The surface that this antibody Fv covers on its target, a YceI family protein from Betaproteobacteria, is built from strands, a helix and neighbouring loops. It combines aromatic and aliphatic side chains with several acidic ones.

Target sequence: MGALRYGLAGLLLSAGLAAQAQTVDLAKSQLKFTFKQEEVPVEGQFRKFAAQVSFDPAKPEAGKAEVSVELSSVDGGSPDATGELGKKSWFDSAHFPQAKFSASGFKALGGGKFQAPGKLSLKGKTLPVTVTFTSKPEGKGLLLTGSTTVNRLAFAVGDGVWADTDSVADAVQVQFKLLVNP

Starting antibody: VH: QVQLQQSGPRLVRPSQTLSLTCAISGDSIKRGLIFWSWIRQSPSRGLEWLGRTLKSGKWDNDYAVSVKSRITVNPDTSRNQFTLQLNSVTPEDTALYYCARSRLDFGRIHASRFDYWGQGTLVTVSS VL: QSALTQPASVSGSPGQSITISCTGTSSLVEYFDYVNWYQQHPDKAPKVLLYEVSKRPSGVSSRFSGSKSGNTASLTISGLQAEDQADYHCSSYASDNTQVFGGGTKLTVL

Backbone model:
Amino acid sequence: MGALRYGLAGLLLSAGLAAQAQTVDLAKSQLKFTFKQEEVPVEGQFRKFAAQVSFDPAKPEAGKAEVSVELSSVDGGSPDATGELGKKSWFDSAHFPQAKFSASGFKALGGGKFQAPGKLSLKGKTLPVTVTFTSKPEGKGLLLTGSTTVNRLAFAVGDGVWADTDSVADAVQVQFKLLVNP
Amino acid sequence: QVQLQQSGPRLVRPSQTLSLTCAISGDSIKRGLIFWSWIRQSPSRGLEWLGRTLKSGKWDNDYAVSVKSRITVNPDTSRNQFTLQLNSVTPEDTALYYCARSRLDFGRIHASRFDYWGQGTLVTVSS
Amino acid sequence: QSALTQPASVSGSPGQSITISCTGTSSLVEYFDYVNWYQQHPDKAPKVLLYEVSKRPSGVSSRFSGSKSGNTASLTISGLQAEDQADYHCSSYASDNTQVFGGGTKLTVL
């Protein structure tokens, strides 16, 4: 009697775990950033990143995200910008090849908006970063569109001659779209 | 409007120090990512960049190899100006001297242009 | 001799097009868009005419255009006018982060 129920419960738990796997469609996903030099925007994007996202809008507290960015894949909009972003003063991508974001325990803000409190590891430093996003049905999946502001000098990104925040703003707007399929 | 106003003597004797001042209005010498340069022009050499200063926490100076042993560019933040000092001058230093500004733009680090120039000072080096 | 070579002089008649060349190494001209052009009238400071090979600042006539091919950048002035009579200087950025100027070209309008 008890052994039969015990075995059946184990099987149902295994099936439940398999049914919650989600995949990120990176070909339809984007990761971009913008900062300003004396009010002139500089836009860039990362062309290579990996993302693992588990998210149900009805259960945001169970939400999880792991994002890994290849910093050498940055496109700064020109060869000079792309080259500068890889240097020691910026990403130092030869020594710190990846940036990593991890988050769990998402929070509903109402109106289809959510927060993902997390940590960003960049250039050897790990600091708390909270991402705000919206979730929208897209085909059979969810399109997550969001942003956060990162203070670049807290990560020593754009130091040296670039460190003067009156010339190059400390705030960097990070914007993303992630298509998450069941 | 940014304006650069030059002053200084127009006649300097050989072996003395050439000293010129560039006063800035409409901008600040302390603004980051701005190069404040000295350029000279002569019939035999054309335009010749001599050196510059840049505010980057500290003052970061750079000089042309041809004059590096004799040149100093000094910022003066209290007067919003910068100076050229060129030591041990010879008649070959006779030229029209300009101060000029250029920006260090992200993404165009090696393509900055001199967007504002002083009026020029003809300095003659002779006995 | 300058690392950027310009003809010493060029001439043209009003209404014609003329081209001024600026030739250097691959790193000064071909590989990057570092070439700027300055116009200098007599007794005046140089003024930016073109930057990044072909870009015009606000207020510069579209009669001035720039291009490059291989190690040569070119300034073209179309519809030549008397006030175009001036000296023209190209510049680039050397690998040691210094500015390099061409020898200059005197344009005479006949």

Binder residues are marked HC (heavy chain) or LC (light chain), and unmarked residues belong to the target. Numbering runs sequentially along each chain and follows no antibody scheme. All structures and outcomes here come from computation, not from experiment.

In the starting model, the third heavy-chain loop, CDR-H3, makes most of the contacts, with CDR-H1 and CDR-H2 alongside.

## Round 1: HC 56, 57 and 107

The first variant has alanine in place of HC Ser56, arginine in place of HC Gly57 and glutamine in place of HC Gly107. In CDR-H2, the serine rests against Val161 and the glycine has no steady partner. In CDR-H3, HC Gly107 makes a backbone hydrogen bond to Ser78.

The predicted verdict is strongly beneficial, and this becomes the best design so far. HC Ala56 and HC Gln107 keep the old contacts, while HC Arg57 gains a salt bridge to Asp159. Pairing with that acidic loop residue is a plausible source of the gain, though the substitutions cannot be credited separately.

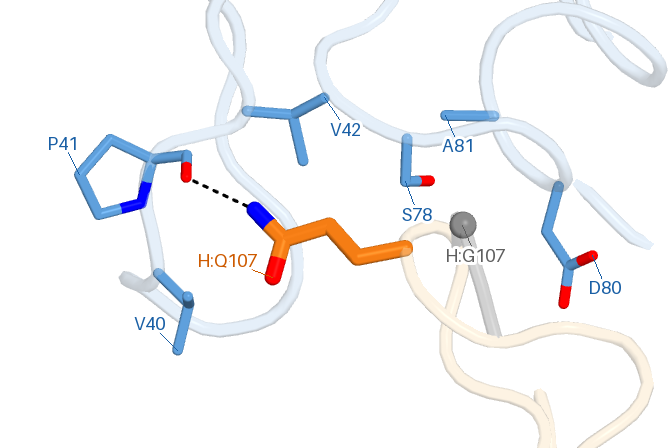
Glutamine in place of HC Gly107, with the old side chain gray, the new one orange and target residues, including Val42, Ser78 and Asp80, blue. Each close-up shows one of several predicted models, with close polar atoms joined by dashes; the description keeps to bonds found in a majority of the models.

## Round 2: HC 103, 107 and 113

CDR-H3 receives lysine in place of HC Arg103, leucine in place of HC Gln107 and tyrosine in place of HC Arg113. HC Arg103 forms a salt bridge with Glu38, HC Gln107 has the backbone bond to Ser78, and HC Arg113 makes no lasting contact.

Against the target, the variant is predicted to perform on par with the best design so far, and it is not kept. The lysine loses the salt bridge, the leucine keeps the Ser78 bond and leans on Val42, and the tyrosine finds no partner. The loss and the gain may cancel, or both may be minor.

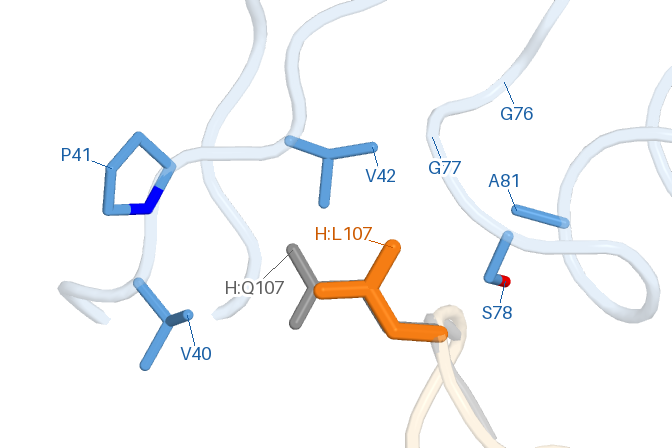
Leucine in place of HC Gln107, near target Val42, Gly76 and Ser78.

## Round 3: HC 57 and 108, LC 34

Here we have tyrosine in place of HC Arg57, lysine in place of HC Arg108 and arginine in place of LC Tyr34, in CDR-L1. HC Arg57 pairs with Asp159, and the other two only graze Asp80.

These substitutions likely make a much looser binder than the best design so far, and they are dropped. HC Tyr57 lies against Ala163 and has no charge to offer Asp159. In CDR-H3, HC Ile109 and HC His110 lose their backbone hydrogen bonds to Asp80, and the histidine also stops packing there. The cost may therefore arise at two sites, partly through residues that are themselves unchanged.

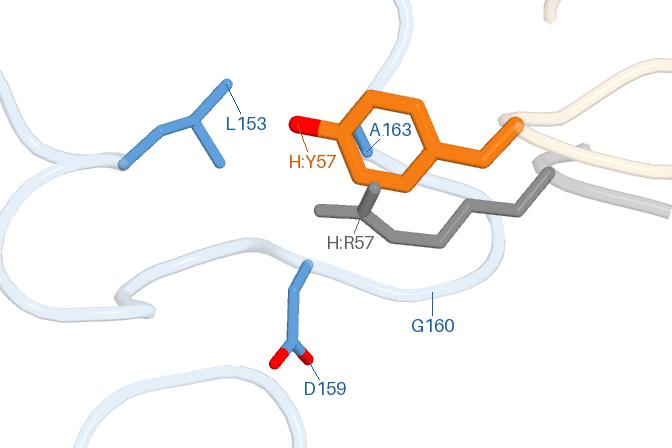
Tyrosine in place of HC Arg57, with target Leu153, Asp159, Gly160 and Ala163.

## Round 4: HC 31, 57 and 104

This round puts leucine in place of HC Arg31, tyrosine in place of HC Arg57 and valine in place of HC Leu104. The first arginine, in CDR-H1, pairs with Glu38, and the second with Asp159. HC Leu104 touches Trp162 and makes a backbone hydrogen bond to Gln37.

Compared with the best design so far, the combination produces looser predicted binding and is set aside. The valine preserves both contacts, but the two salt bridges go, and HC Tyr57 settles against Gly160. Lost charge pairing is the likely cause, with the Asp159 bridge a suspect shared with round 3.

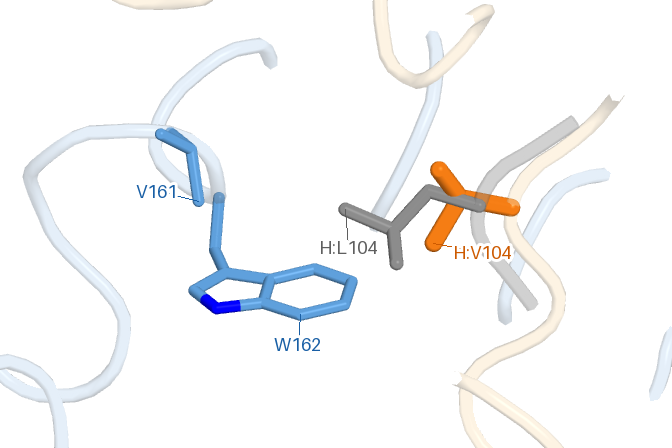
Valine in place of HC Leu104, beside target Val161 and Trp162.

## Round 5: HC 111

The only substitution is serine in place of HC Ala111, a CDR-H3 residue that just brushes Asp80.

The expectation is that binding is unchanged, and the alanine stays. The serine makes no steady contact, so its hydroxyl presumably has nothing on the target to bond with.

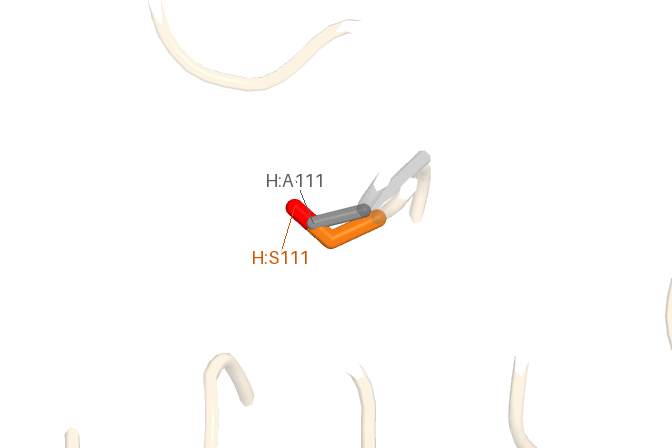
Serine in place of HC Ala111, with no target residue close enough to draw.

## Round 6: HC 106

Now consider tyrosine in place of HC Phe106. This CDR-H3 ring sits in a pocket formed by strand residues Phe35 and Val42, helix residues Ala81, Glu84 and Leu85, and loop residues Trp90 and Trp162. The residue also makes a backbone hydrogen bond to Gln37.

Given this substitution, the model expects greatly diminished binding, so phenylalanine is retained. Tyrosine keeps most of the contacts but loses Glu84, while HC Leu104 gives up its Gln37 bond and picks up Val161. The likely problem is the added hydroxyl, which lengthens the side chain and is costly to bury among mostly nonpolar neighbours.

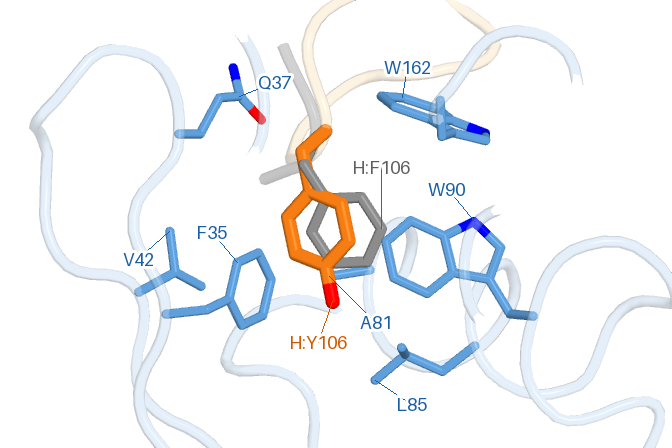
Tyrosine in place of HC Phe106, among target Phe35, Val42, Leu85, Trp90 and Trp162.

## Round 7: HC 31, 57 and 105

The variant carries asparagine in place of HC Arg31, histidine in place of HC Arg57 and leucine in place of HC Asp105. The arginines pair with Glu38 and Asp159 respectively, and the aspartate, in CDR-H3, scarcely reaches Gln37.

The computed verdict is detrimental, and nothing is carried forward. Neither asparagine nor histidine holds a steady contact, and the leucine only skims Gln37 and Trp162. As in rounds 3 and 4, a setback accompanies loss of the Asp159 bridge, which suggests that the reach and charge of HC Arg57 matter.

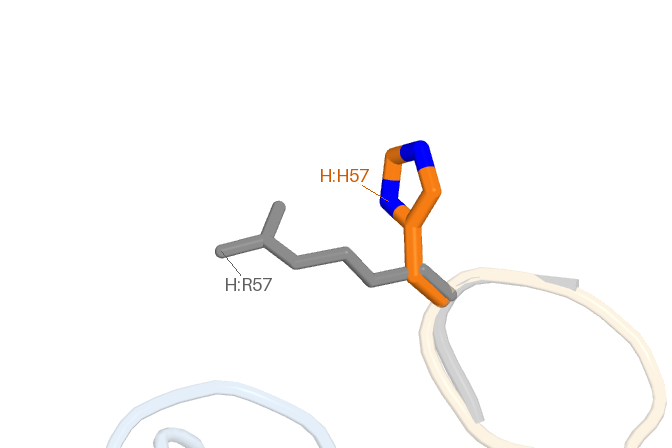
Histidine in place of HC Arg57, with the old binder laid onto the new pose and no target residue near enough to draw.

## Round 8: HC 108, LC 28 and 35

Next come lysine in place of HC Arg108, valine in place of LC Leu28 and leucine in place of LC Val35. The arginine lightly touches Asp80, and the two CDR-L1 residues have no steady contact with the target.

This variant is predicted to perform better than the best design so far, and all three substitutions are kept. The lysine still only grazes Asp80, and neither LC residue gains a partner. The contacts do not explain the improvement.

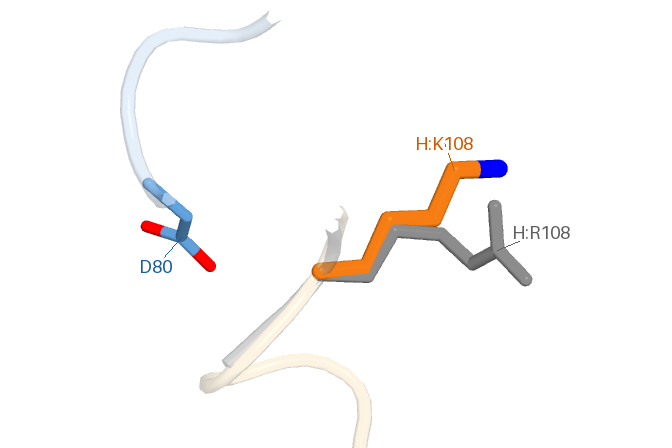
Lysine in place of HC Arg108, near target Asp80.

## Round 9: HC 54

This round tries isoleucine in place of HC Leu54, which lies against Val161 from CDR-H2.

The substitution likely makes a tighter binder, and it joins the best design so far. Isoleucine keeps the Val161 contact, and nearby HC Ala56 now also meets Gly160. Since leucine and isoleucine are isomers, shape is the probable reason: branching nearer the backbone may seat CDR-H2 more snugly on the target loop.

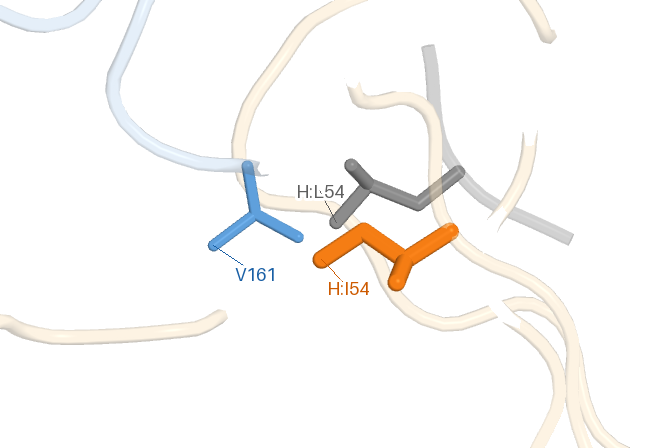
Isoleucine in place of HC Leu54, beside target Val161.

## Round 10: HC 107 and 110, LC 34

The substitutions are aspartate in place of HC Gln107, tyrosine in place of HC His110 and lysine in place of LC Tyr34. In the current model, the glutamine touches Val42 as well as bonding to Ser78. The histidine packs against Asp80 and hydrogen-bonds to it through backbone and side chain, while LC Tyr34 hardly reaches it.

Compared with the best design so far, the set produces far looser predicted binding and is discarded. The antibody cannot be placed reliably on the target, so no new contacts can be read. Adding a negative charge near Asp80 while removing its histidine partner could be responsible.

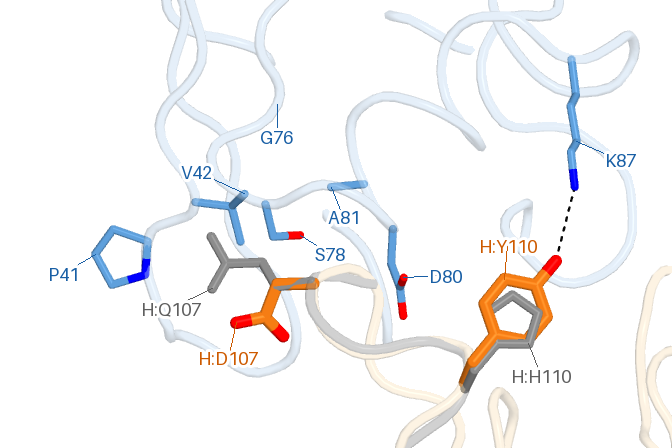
Aspartate in place of HC Gln107 and tyrosine in place of HC His110, with target Val42, Ser78, Asp80 and Lys87.

## Round 11: HC 106, 107 and 109

CDR-H3 takes tryptophan in place of both HC Phe106 and HC Gln107, and asparagine in place of HC Ile109. The phenylalanine fills the pocket, and the glutamine meets Val42 and Ser78. The isoleucine lies against Asp80, Glu84 and Trp162, with a backbone bond to Asp80.

The prediction is that these substitutions weaken binding greatly, and none is adopted. Again, no trustworthy arrangement of the complex emerges. Two bulky rings may crowd the site, and asparagine is a poor stand-in for a nonpolar side chain, but the blame cannot be divided.

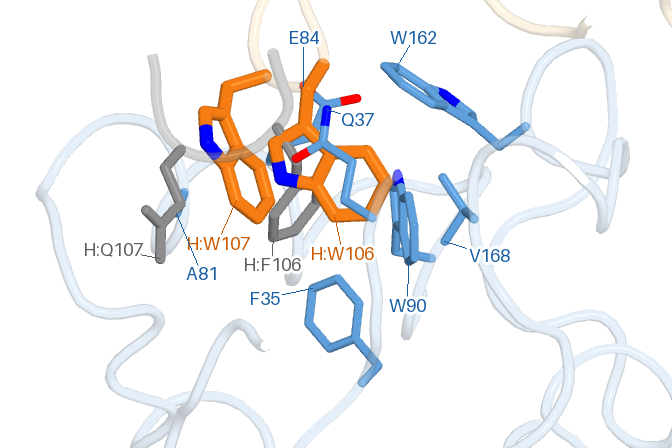
Tryptophan in place of HC Phe106 and HC Gln107, with target Phe35, Gln37, Glu84, Trp90 and Trp162.

## Round 12: HC 31

Glutamate in place of HC Arg31 reverses a charge. This arginine, earlier paired with Glu38, makes only glancing contact with it in the best design so far.

Given the reversal, the model expects essentially unaltered binding, and the arginine stays. The glutamate sits close to the like-charged Glu38, and HC Asp60 loses a contact with Val161. The position is probably peripheral enough for water to soften the repulsion. Such tolerance also points toward HC Arg57 as the more important loss in rounds 4 and 7.

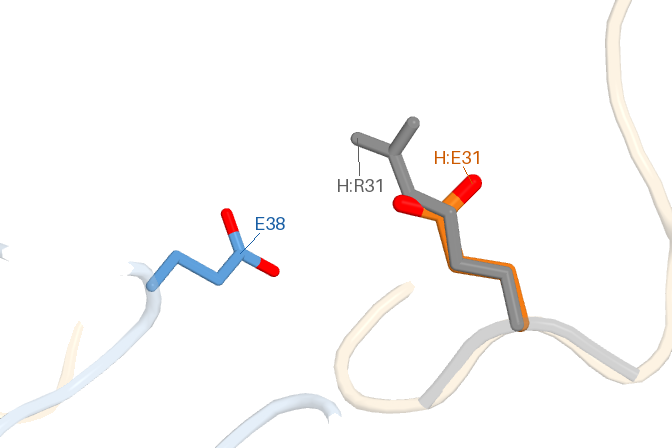
Glutamate in place of HC Arg31, near target Glu38.

## Round 13: HC 56, 57 and 107

Serine in place of HC Ala56, with glycine in place of both HC Arg57 and HC Gln107, restores the starting residues. The alanine touches Gly160 and Val161, the arginine packs and pairs with Asp159, and the glutamine contacts Val42 and Ser78.

The predicted verdict is strongly detrimental, so the round 1 substitutions remain. The antibody shifts on the target: HC Ser56 now bonds to Glu84 and touches Trp162, while both glycines make only faint contacts. Packing is also lost between HC Asp60 and Val161, HC Ile109 and Glu84, and HC His110 and Asp80. As a group, the three replaced residues appear to hold both loops in position.

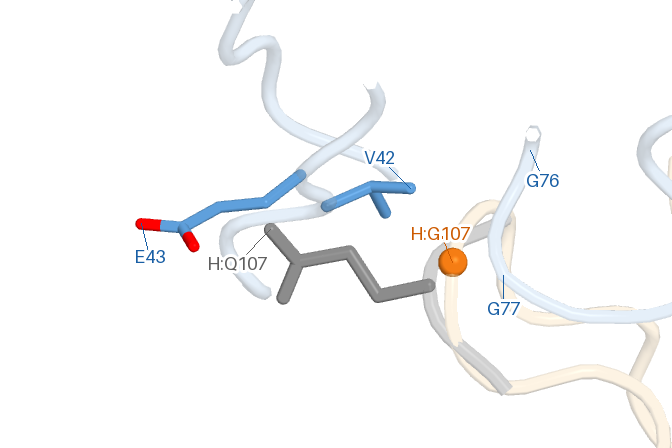
Glycine in place of HC Gln107, with the old binder laid onto the new pose, near target Val42, Glu43, Gly76 and Gly77.

## Round 14: HC 106

Isoleucine in place of HC Phe106 changes the side chain in the pocket lined by Phe35, Leu85, Trp90 and their neighbours.

The variant is predicted to perform on par with the best design so far, which stands. Isoleucine keeps all of phenylalanine's contacts and adds a backbone-to-backbone hydrogen bond with Ala81. HC Leu33 gains Glu38 and Val168 as neighbours, and HC His110 stops packing against Asp80. HC Leu104 trades its Gln37 bond for contact with Val161, just as in round 6, so that trade is unlikely to explain the tyrosine result. The pocket seems to need a nonpolar occupant of suitable size, aromatic or not.

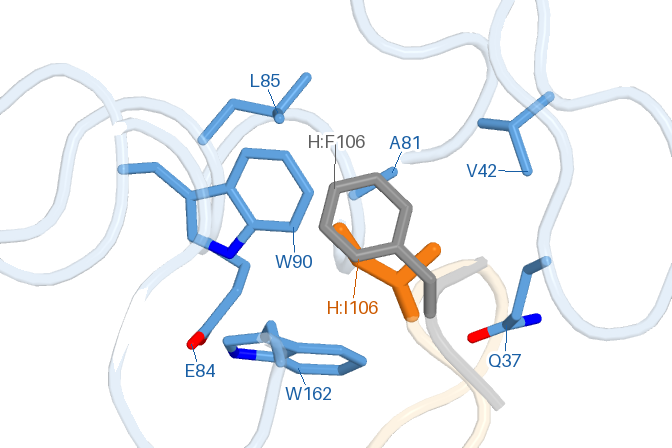
Isoleucine in place of HC Phe106, among target Val42, Ala81, Leu85, Trp90 and Trp162.

## The resulting design and what the target favors

The best design overall is the one from round 9: VH: QVQLQQSGPRLVRPSQTLSLTCAISGDSIKRGLIFWSWIRQSPSRGLEWLGRTIKARKWDNDYAVSVKSRITVNPDTSRNQFTLQLNSVTPEDTALYYCARSRLDFQKIHASRFDYWGQGTLVTVSS VL: QSALTQPASVSGSPGQSITISCTGTSSVVEYFDYLNWYQQHPDKAPKVLLYEVSKRPSGVSSRFSGSKSGNTASLTISGLQAEDQADYHCSSYASDNTQVFGGGTKLTVL

It carries HC Ile54, HC Ala56, HC Arg57, HC Gln107, HC Lys108, LC Val28 and LC Leu35. Its interface is modelled with confidence, and it is predicted to bind far better than the starting antibody.

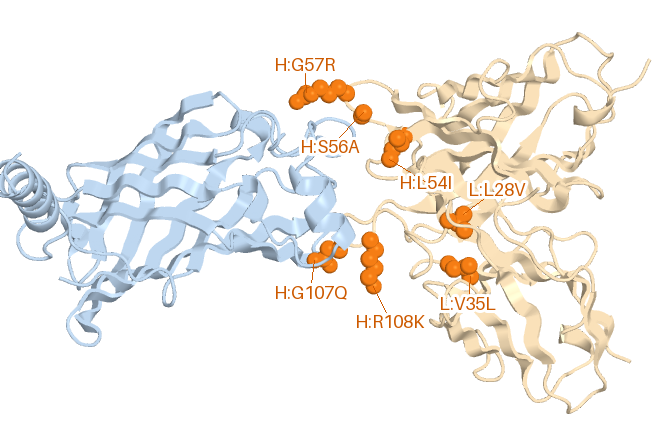
The whole final complex, with the target pale blue, the binder pale orange and side chains that differ from the start as orange spheres.

The predictions favor an interface centred on CDR-H3, with a nonpolar side chain at HC 106, where phenylalanine and isoleucine do about equally well. Around it, they favor keeping HC Ile109 and HC His110 against Asp80, and an uncharged, medium-sized residue such as glutamine at HC 107. In CDR-H2, they favor isoleucine at HC 54 against Val161, alanine at HC 56 and arginine at HC 57 reaching Asp159. Of these preferences, only those at HC 54 and HC 106 rest on single substitutions.

HC 31 and HC 111 tolerate the single changes tried, and the LC makes little direct contact. The predictions most clearly disfavor tyrosine in the pocket. They also disfavor combinations that give up the Asp159 salt bridge, disturb the hold on Asp80 or crowd CDR-H3 with tryptophans.